Side-chain swaps in a minibinder for pyrrolidone-carboxylate peptidase

Target, from Planctomycetota (possibly a single domain): MLRILLTAFRPFDDWDQNASWLALQALTRDLPPQLSEAVEITTRLYPVDYKELRPRLAMDLQASYDVVLLIGQAAGSAAVRLEQFALNACRQRGDTPETVRSLEAEGPPAYRSDLPLGDWTRRLRECGVPTELSLHAGDYLCNAAMYWSHYLLESAGRRPLVAFVHLPLDVSQTARLERPLPSLPSEISAHALRLLVTWAAETVSPSAAIVSAIPAKRGEA

Starting 64-residue minibinder: MKKILFEYNKENNELSLKLKDENSIIVITYTQSSGKPLSESDKKQLKEQVEYMKELIKKFILKP

Backbone model:
Amino acid sequence: MLRILLTAFRPFDDWDQNASWLALQALTRDLPPQLSEAVEITTRLYPVDYKELRPRLAMDLQASYDVVLLIGQAAGSAAVRLEQFALNACRQRGDTPETVRSLEAEGPPAYRSDLPLGDWTRRLRECGVPTELSLHAGDYLCNAAMYWSHYLLESAGRRPLVAFVHLPLDVSQTARLERPLPSLPSEISAHALRLLVTWAAETVSPSAAIVSAIPAKRGEA
Amino acid sequence: MKKILFEYNKENNELSLKLKDENSIIVITYTQSSGKPLSESDKKQLKEQVEYMKELIKKFILKP
């Protein structure tokens, strides 16, 4: 049985919910038996705080996961974004332009996801999910989560199979806004995550017959 | 054999639900950071997470 870690973040800024957690809740409410029988799914909810995030990741990654999918909210995005790179950098409010803080002083300058994100982007679009391939996360904490996940796994002598997925706001988060923002129903985001979990499992164990267990529920007829 | 483990850690107001049968394992964790007193908004969110976890437990028990 393949072991997959799915993570989300708590609400931040002026939001009282986070699209990543809403999508994980929708995912867990509707797991096809074929998927739940092939994959052990663990979800974690992380604080939006640099000092708390790293030790929680370090503790959780002591368990042996085959794949780690980190999920975050991207207010203003109209599409699911798959992030290719994590940078060894962070910036705090008040930093001067010449001050660049490393997340890990002894770590490499960047990690590229070893998951086939280009192919996944195309396949999600073919399934009717608006999706973009993105070079890097933009909000530093999402970047830090992806960087630290790679760094911690690599430092433990394990191959990092990590991706960061940015989701649009859920429709419930935008319904009360005076100015509309792009949104995607959490059920559609959850559908995308089910597909990504299935394809992640295929990447790790190509002989697994999971693809037929999750029919294209969207984009047919 | 179906196994259900539901735990609450008061130090960080963490709810944890593990659902396990012969072929599947699902672990759900919801954490409020800090040991500060719960606001009314925090209490509402915890109640909502308990209801969500109850839905999962019912579906898990009734699964063939």

In the starting model, the binder's third strand paired with the target's strand at Ile41 and Thr43. The binder's helix lay against the target's helical Trp21, Gln25, Thr28 and Arg29. Every structure and effect on binding here was computed, not measured. Each design made one swap in the incumbent, the best design so far.

1. The predicted interface with p.Tyr52Trp was worse than the starting one. On the binder's helix, tyrosine had touched target Gln25 and Arg29 and hydrogen-bonded to Thr28. Tryptophan, bulkier and lacking the hydroxyl, kept only Arg29. The binder shifted, losing a backbone bond to target Thr43.

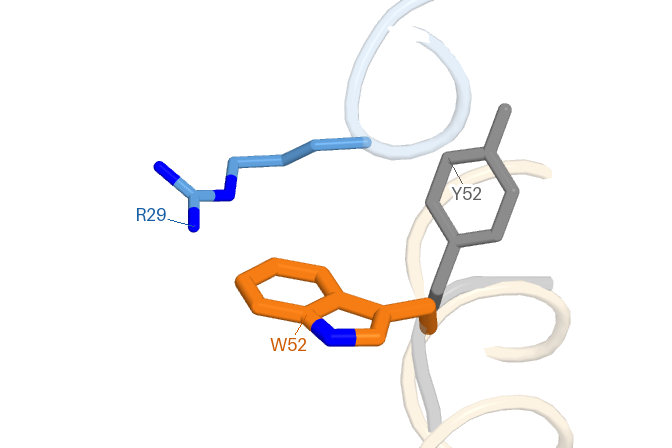
The p.Tyr52Trp swap near target Arg29, with the old binder overlaid on the new pose (old side chain gray, new orange, target residues blue). Throughout, dashed lines are the polar contacts of just the one model drawn; a bond that most other predictions lack is treated as absent in the text.

2. Bearing p.Lys63Glu, the binder was predicted to bind about as strongly as before. Neither residue in this terminal loop made steady target contact, probably why reversing the charge mattered little. Contacts with target Trp21 and Gln25 lapsed elsewhere without evident cost.

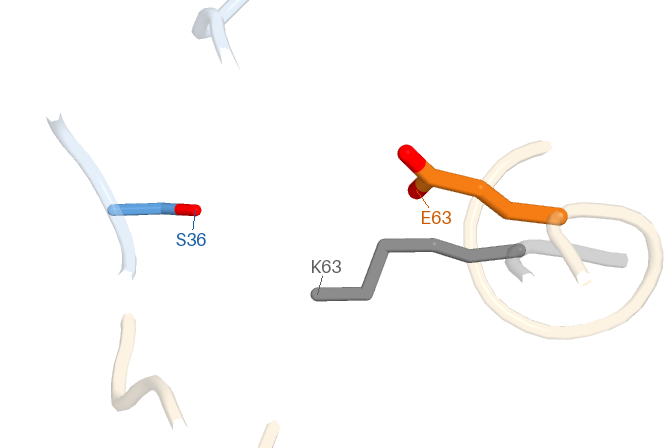
The p.Lys63Glu swap, with target Ser36.

3. With p.Ile25Glu, the modelled binder held the target less firmly. Isoleucine, on the pairing strand, had rested against target Glu40 and bonded backbone to backbone with Ile41. The variant could not be placed reliably; repulsion from Glu40 was a plausible cause.

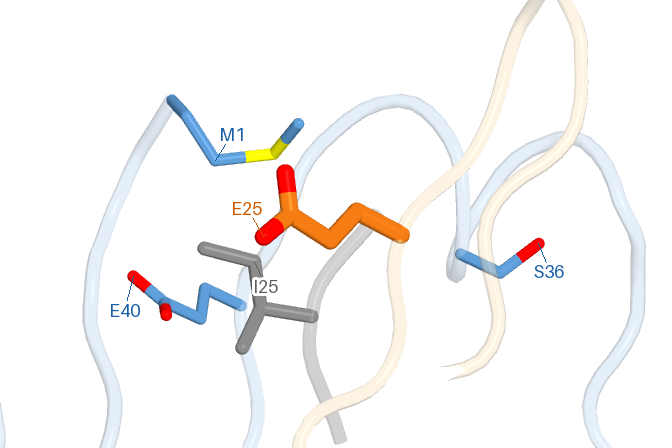
The p.Ile25Glu swap, with target Met1, Ser36 and Glu40.

4. The p.Val27Gly design was expected to lose much affinity. Valine had covered target Thr42 while its backbone paired with Ile41 and Thr43. Glycine, flexible and without a side chain, probably destabilized that pairing, though the model gave no trustworthy arrangement to inspect.

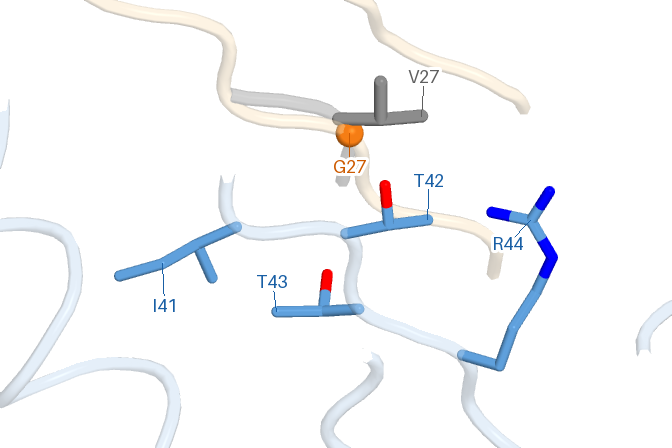
The p.Val27Gly swap, with target Ile41 through Arg44.

5. Next came p.Ile26Phe, which diminished predicted binding. This strand position gave up target Leu31 for Thr28 and Ile41, and contacts with Trp21 and Gln25 lapsed elsewhere. The rigid ring may have fitted this largely nonpolar patch poorly.

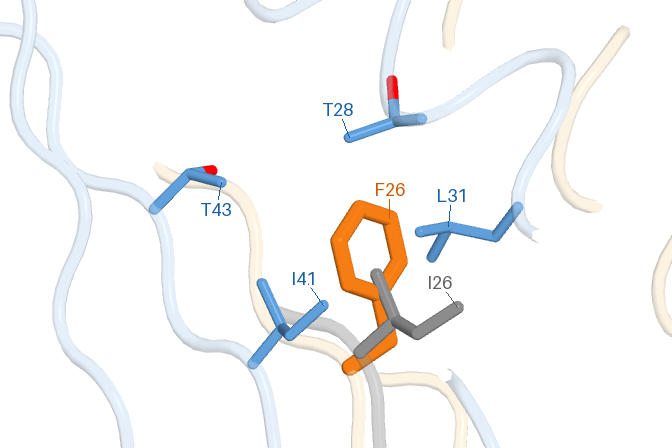
The p.Ile26Phe swap, with target Thr28, Leu31, Ile41 and Thr43.

6. For p.Tyr30Asn, the computed interface was better, making this design the incumbent. Tyrosine had extended from the strand onto target Trp21 and Leu45. Asparagine stayed against Leu45 and hydrogen-bonded to its backbone, while binder Tyr52 traded Arg29 for Trp21. The new bond perhaps helped offset those that binder Gln49 lost to Trp21 and Gln25.

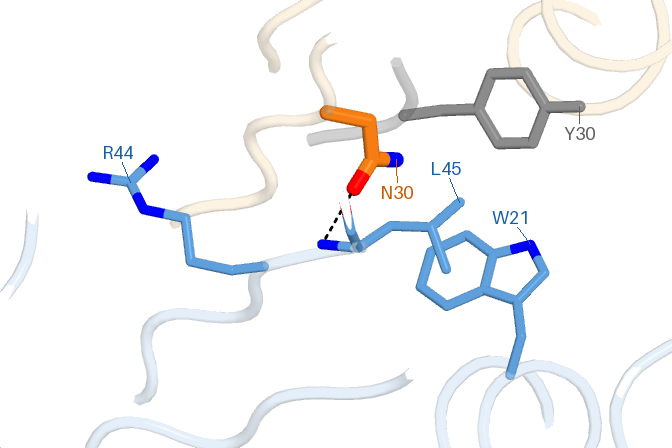
The p.Tyr30Asn swap, with target Trp21, Arg44 and Leu45.

7. Carrying p.Gln49Lys, the binder was predicted to bind far less strongly. Glutamine, on the helix, had only grazed target Leu45; lysine leaned on Trp21. The binder moved, losing its Asn30 hydrogen bond and its contact with target Glu37. A charge may have been poorly tolerated beside these nonpolar residues.

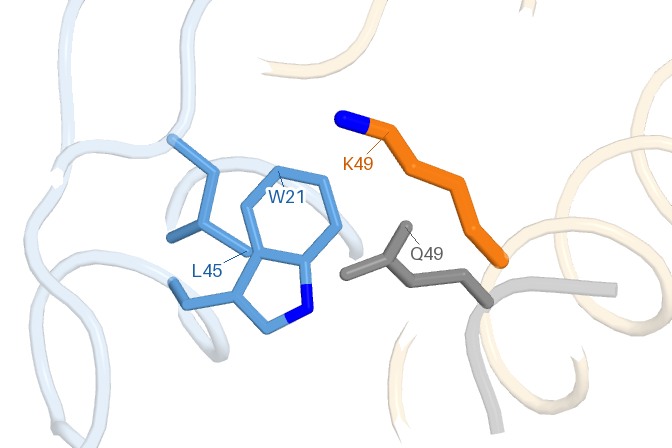
The p.Gln49Lys swap, with target Trp21 and Leu45.

8. With p.Gln45Leu, the binder held the target more firmly in the model, and the swap was kept. Glutamine on the binder's helix had touched the target's Leu45. Leucine preserved that contact and added target Arg10, probably offering a better nonpolar match to the leucine and to arginine's hydrocarbon stem.

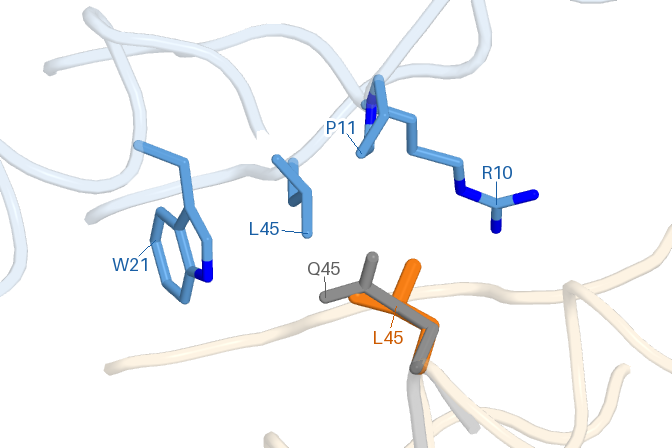
The p.Gln45Leu swap, with target Arg10, Pro11, Trp21 and Leu45.

9. The p.Gln49Phe design lost predicted affinity. Glutamine had brushed target Trp21 and Leu45, whereas phenylalanine settled against Trp21. Target Arg44 gained a salt bridge with binder Glu14 but lost its hydrogen bond with binder Thr29. As both lysine and phenylalanine fared worse, this position seemed to prefer a neutral, polar residue.

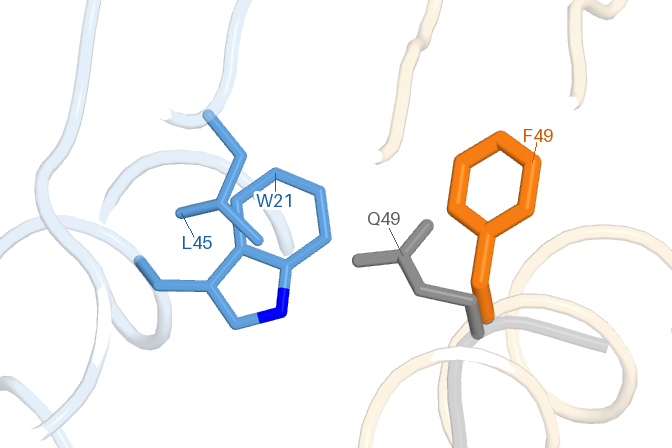
The p.Gln49Phe swap, with target Trp21 and Leu45.

10. Introducing p.Asn23Asp reduced predicted binding. Both residues touched target Glu37 from the loop before the binder's pairing strand. Their shapes are nearly identical, so aspartate's negative charge beside the glutamate was the likely cause.

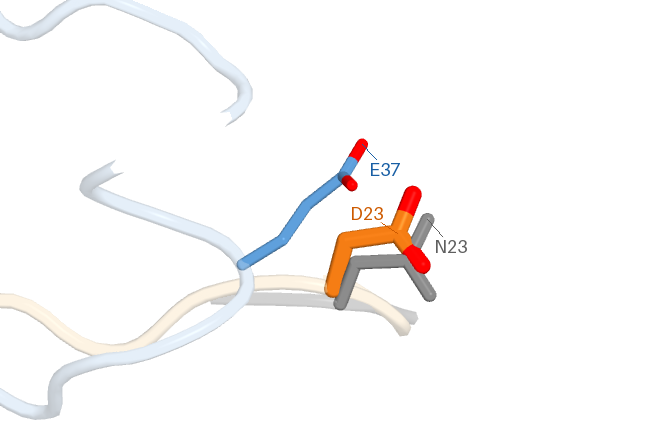
The p.Asn23Asp swap, with target Glu37.

11. The modelled interface for p.Thr31Pro was worse than the incumbent's. At the strand's end, threonine had lain against target Arg56 and bonded to it through the backbone. Proline kept the bond but lost the packing, and its ring may also have constrained the strand awkwardly.

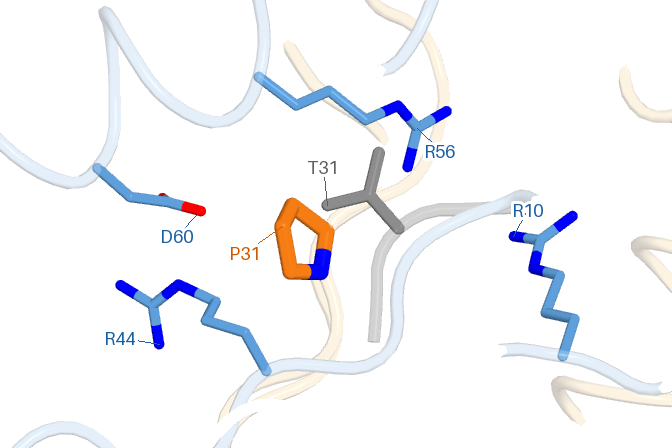
The p.Thr31Pro swap, with target Arg10, Arg44, Arg56 and Asp60.

12. Bearing p.Leu56Gln, the binder was expected to bind much less strongly. Leucine on the helix had nestled against target Thr28 and Arg29, which polar glutamine scarcely reached. The binder's strand also lost contacts with target Thr43, Leu45 and Arg56, suggesting that this nonpolar anchor steadied the whole interface.

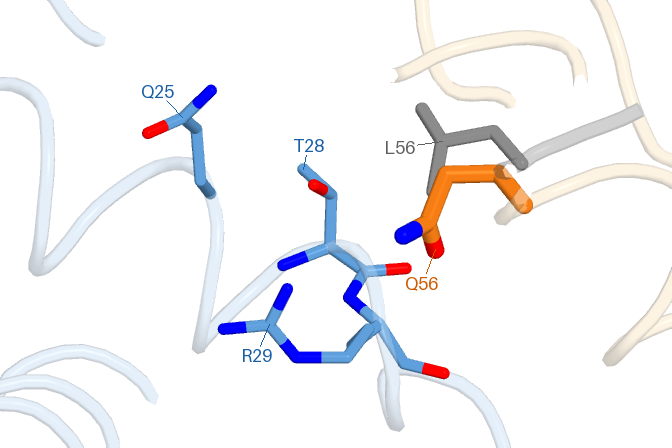
The p.Leu56Gln swap, with target Gln25, Thr28 and Arg29.

13. With p.Val27His, the predicted hold was firmer, giving a new incumbent. Histidine made the same contacts as valine, with target Ile41, Thr42 and Thr43, so these did not explain the gain. Farther along, binder Thr29 and Thr31 formed backbone bonds with target Leu45. That longer pairing possibly outweighed the loss of Thr31's bond to target Arg56 and of the contact between the two chains' Leu45 residues.

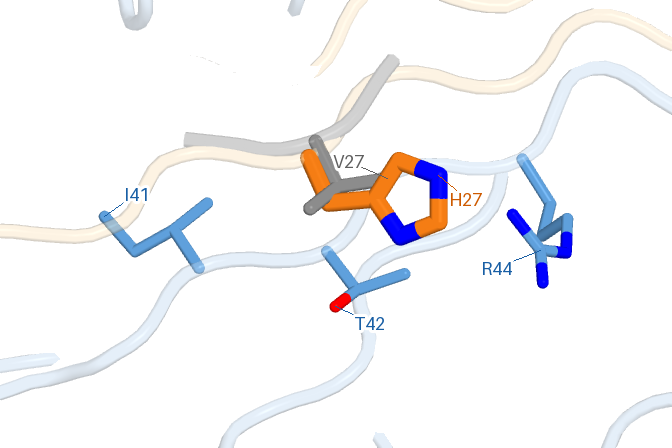
The p.Val27His swap, with target Ile41, Thr42 and Arg44.

14. The p.Ile26Leu design gained predicted affinity and was carried forward. Isoleucine had touched only target Leu31; leucine also reached Thr28 and Ile41, apparently fitting the patch better than either isoleucine or phenylalanine. Binder Glu14 gained a salt bridge with target Arg56, and binder Thr31 added hydrogen bonds to target Arg10 and Leu45, although binder Leu45 left Arg10.

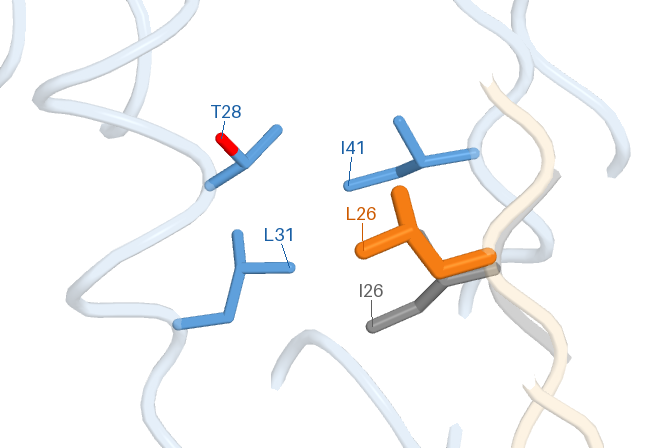
The p.Ile26Leu swap, with target Thr28, Leu31 and Ile41.

15. With p.Asp42Tyr, computed binding was greatly diminished. Aspartate on the binder's helix had formed a salt bridge with target Arg10, against which uncharged tyrosine merely rested. Binder Thr31 and Gln32 also lost their backbone bonds to Arg10, suggesting that the bridge had held the arginine in position.

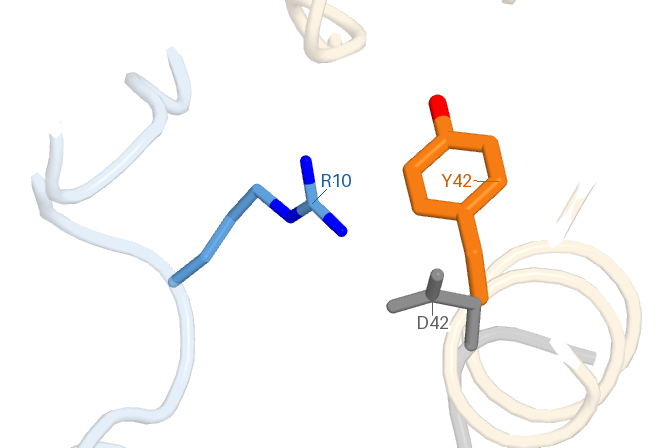
The p.Asp42Tyr swap, with target Arg10.

The best design combined p.Ile26Leu, p.Val27His, p.Tyr30Asn and p.Gln45Leu. Its interface was confidently modelled, and its predicted binding was far better than the starting design's.

Final sequence: MKKILFEYNKENNELSLKLKDENSILHITNTQSSGKPLSESDKKLLKEQVEYMKELIKKFILKP

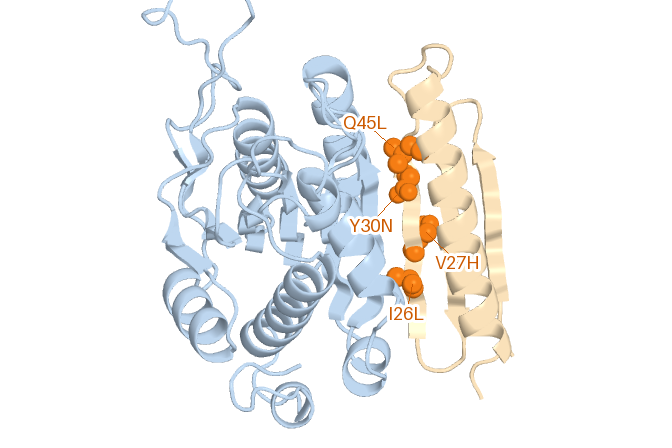
The final complex, with the target pale blue, the binder pale orange and the changed side chains as orange spheres.

The predictions favored a binder strand paired along target Ile41, Thr43 and Leu45. On that strand, they preferred isoleucine over glutamate at 25, leucine at 26 to span target Thr28, Leu31 and Ile41, histidine at 27 over target Thr42, a small polar asparagine at 30, and threonine over proline at 31. On the binder's helix, they favored acidic Asp42 facing target Arg10, nonpolar Leu45, neutral Gln49 beside target Trp21, and hydroxyl-bearing Tyr52 and nonpolar Leu56 against target Thr28 and Arg29. They disfavored acids near target Glu37 and Glu40, glycine in mid-strand, lysine at 49, and large rings in place of binder residues 26, 42, 49 or 52.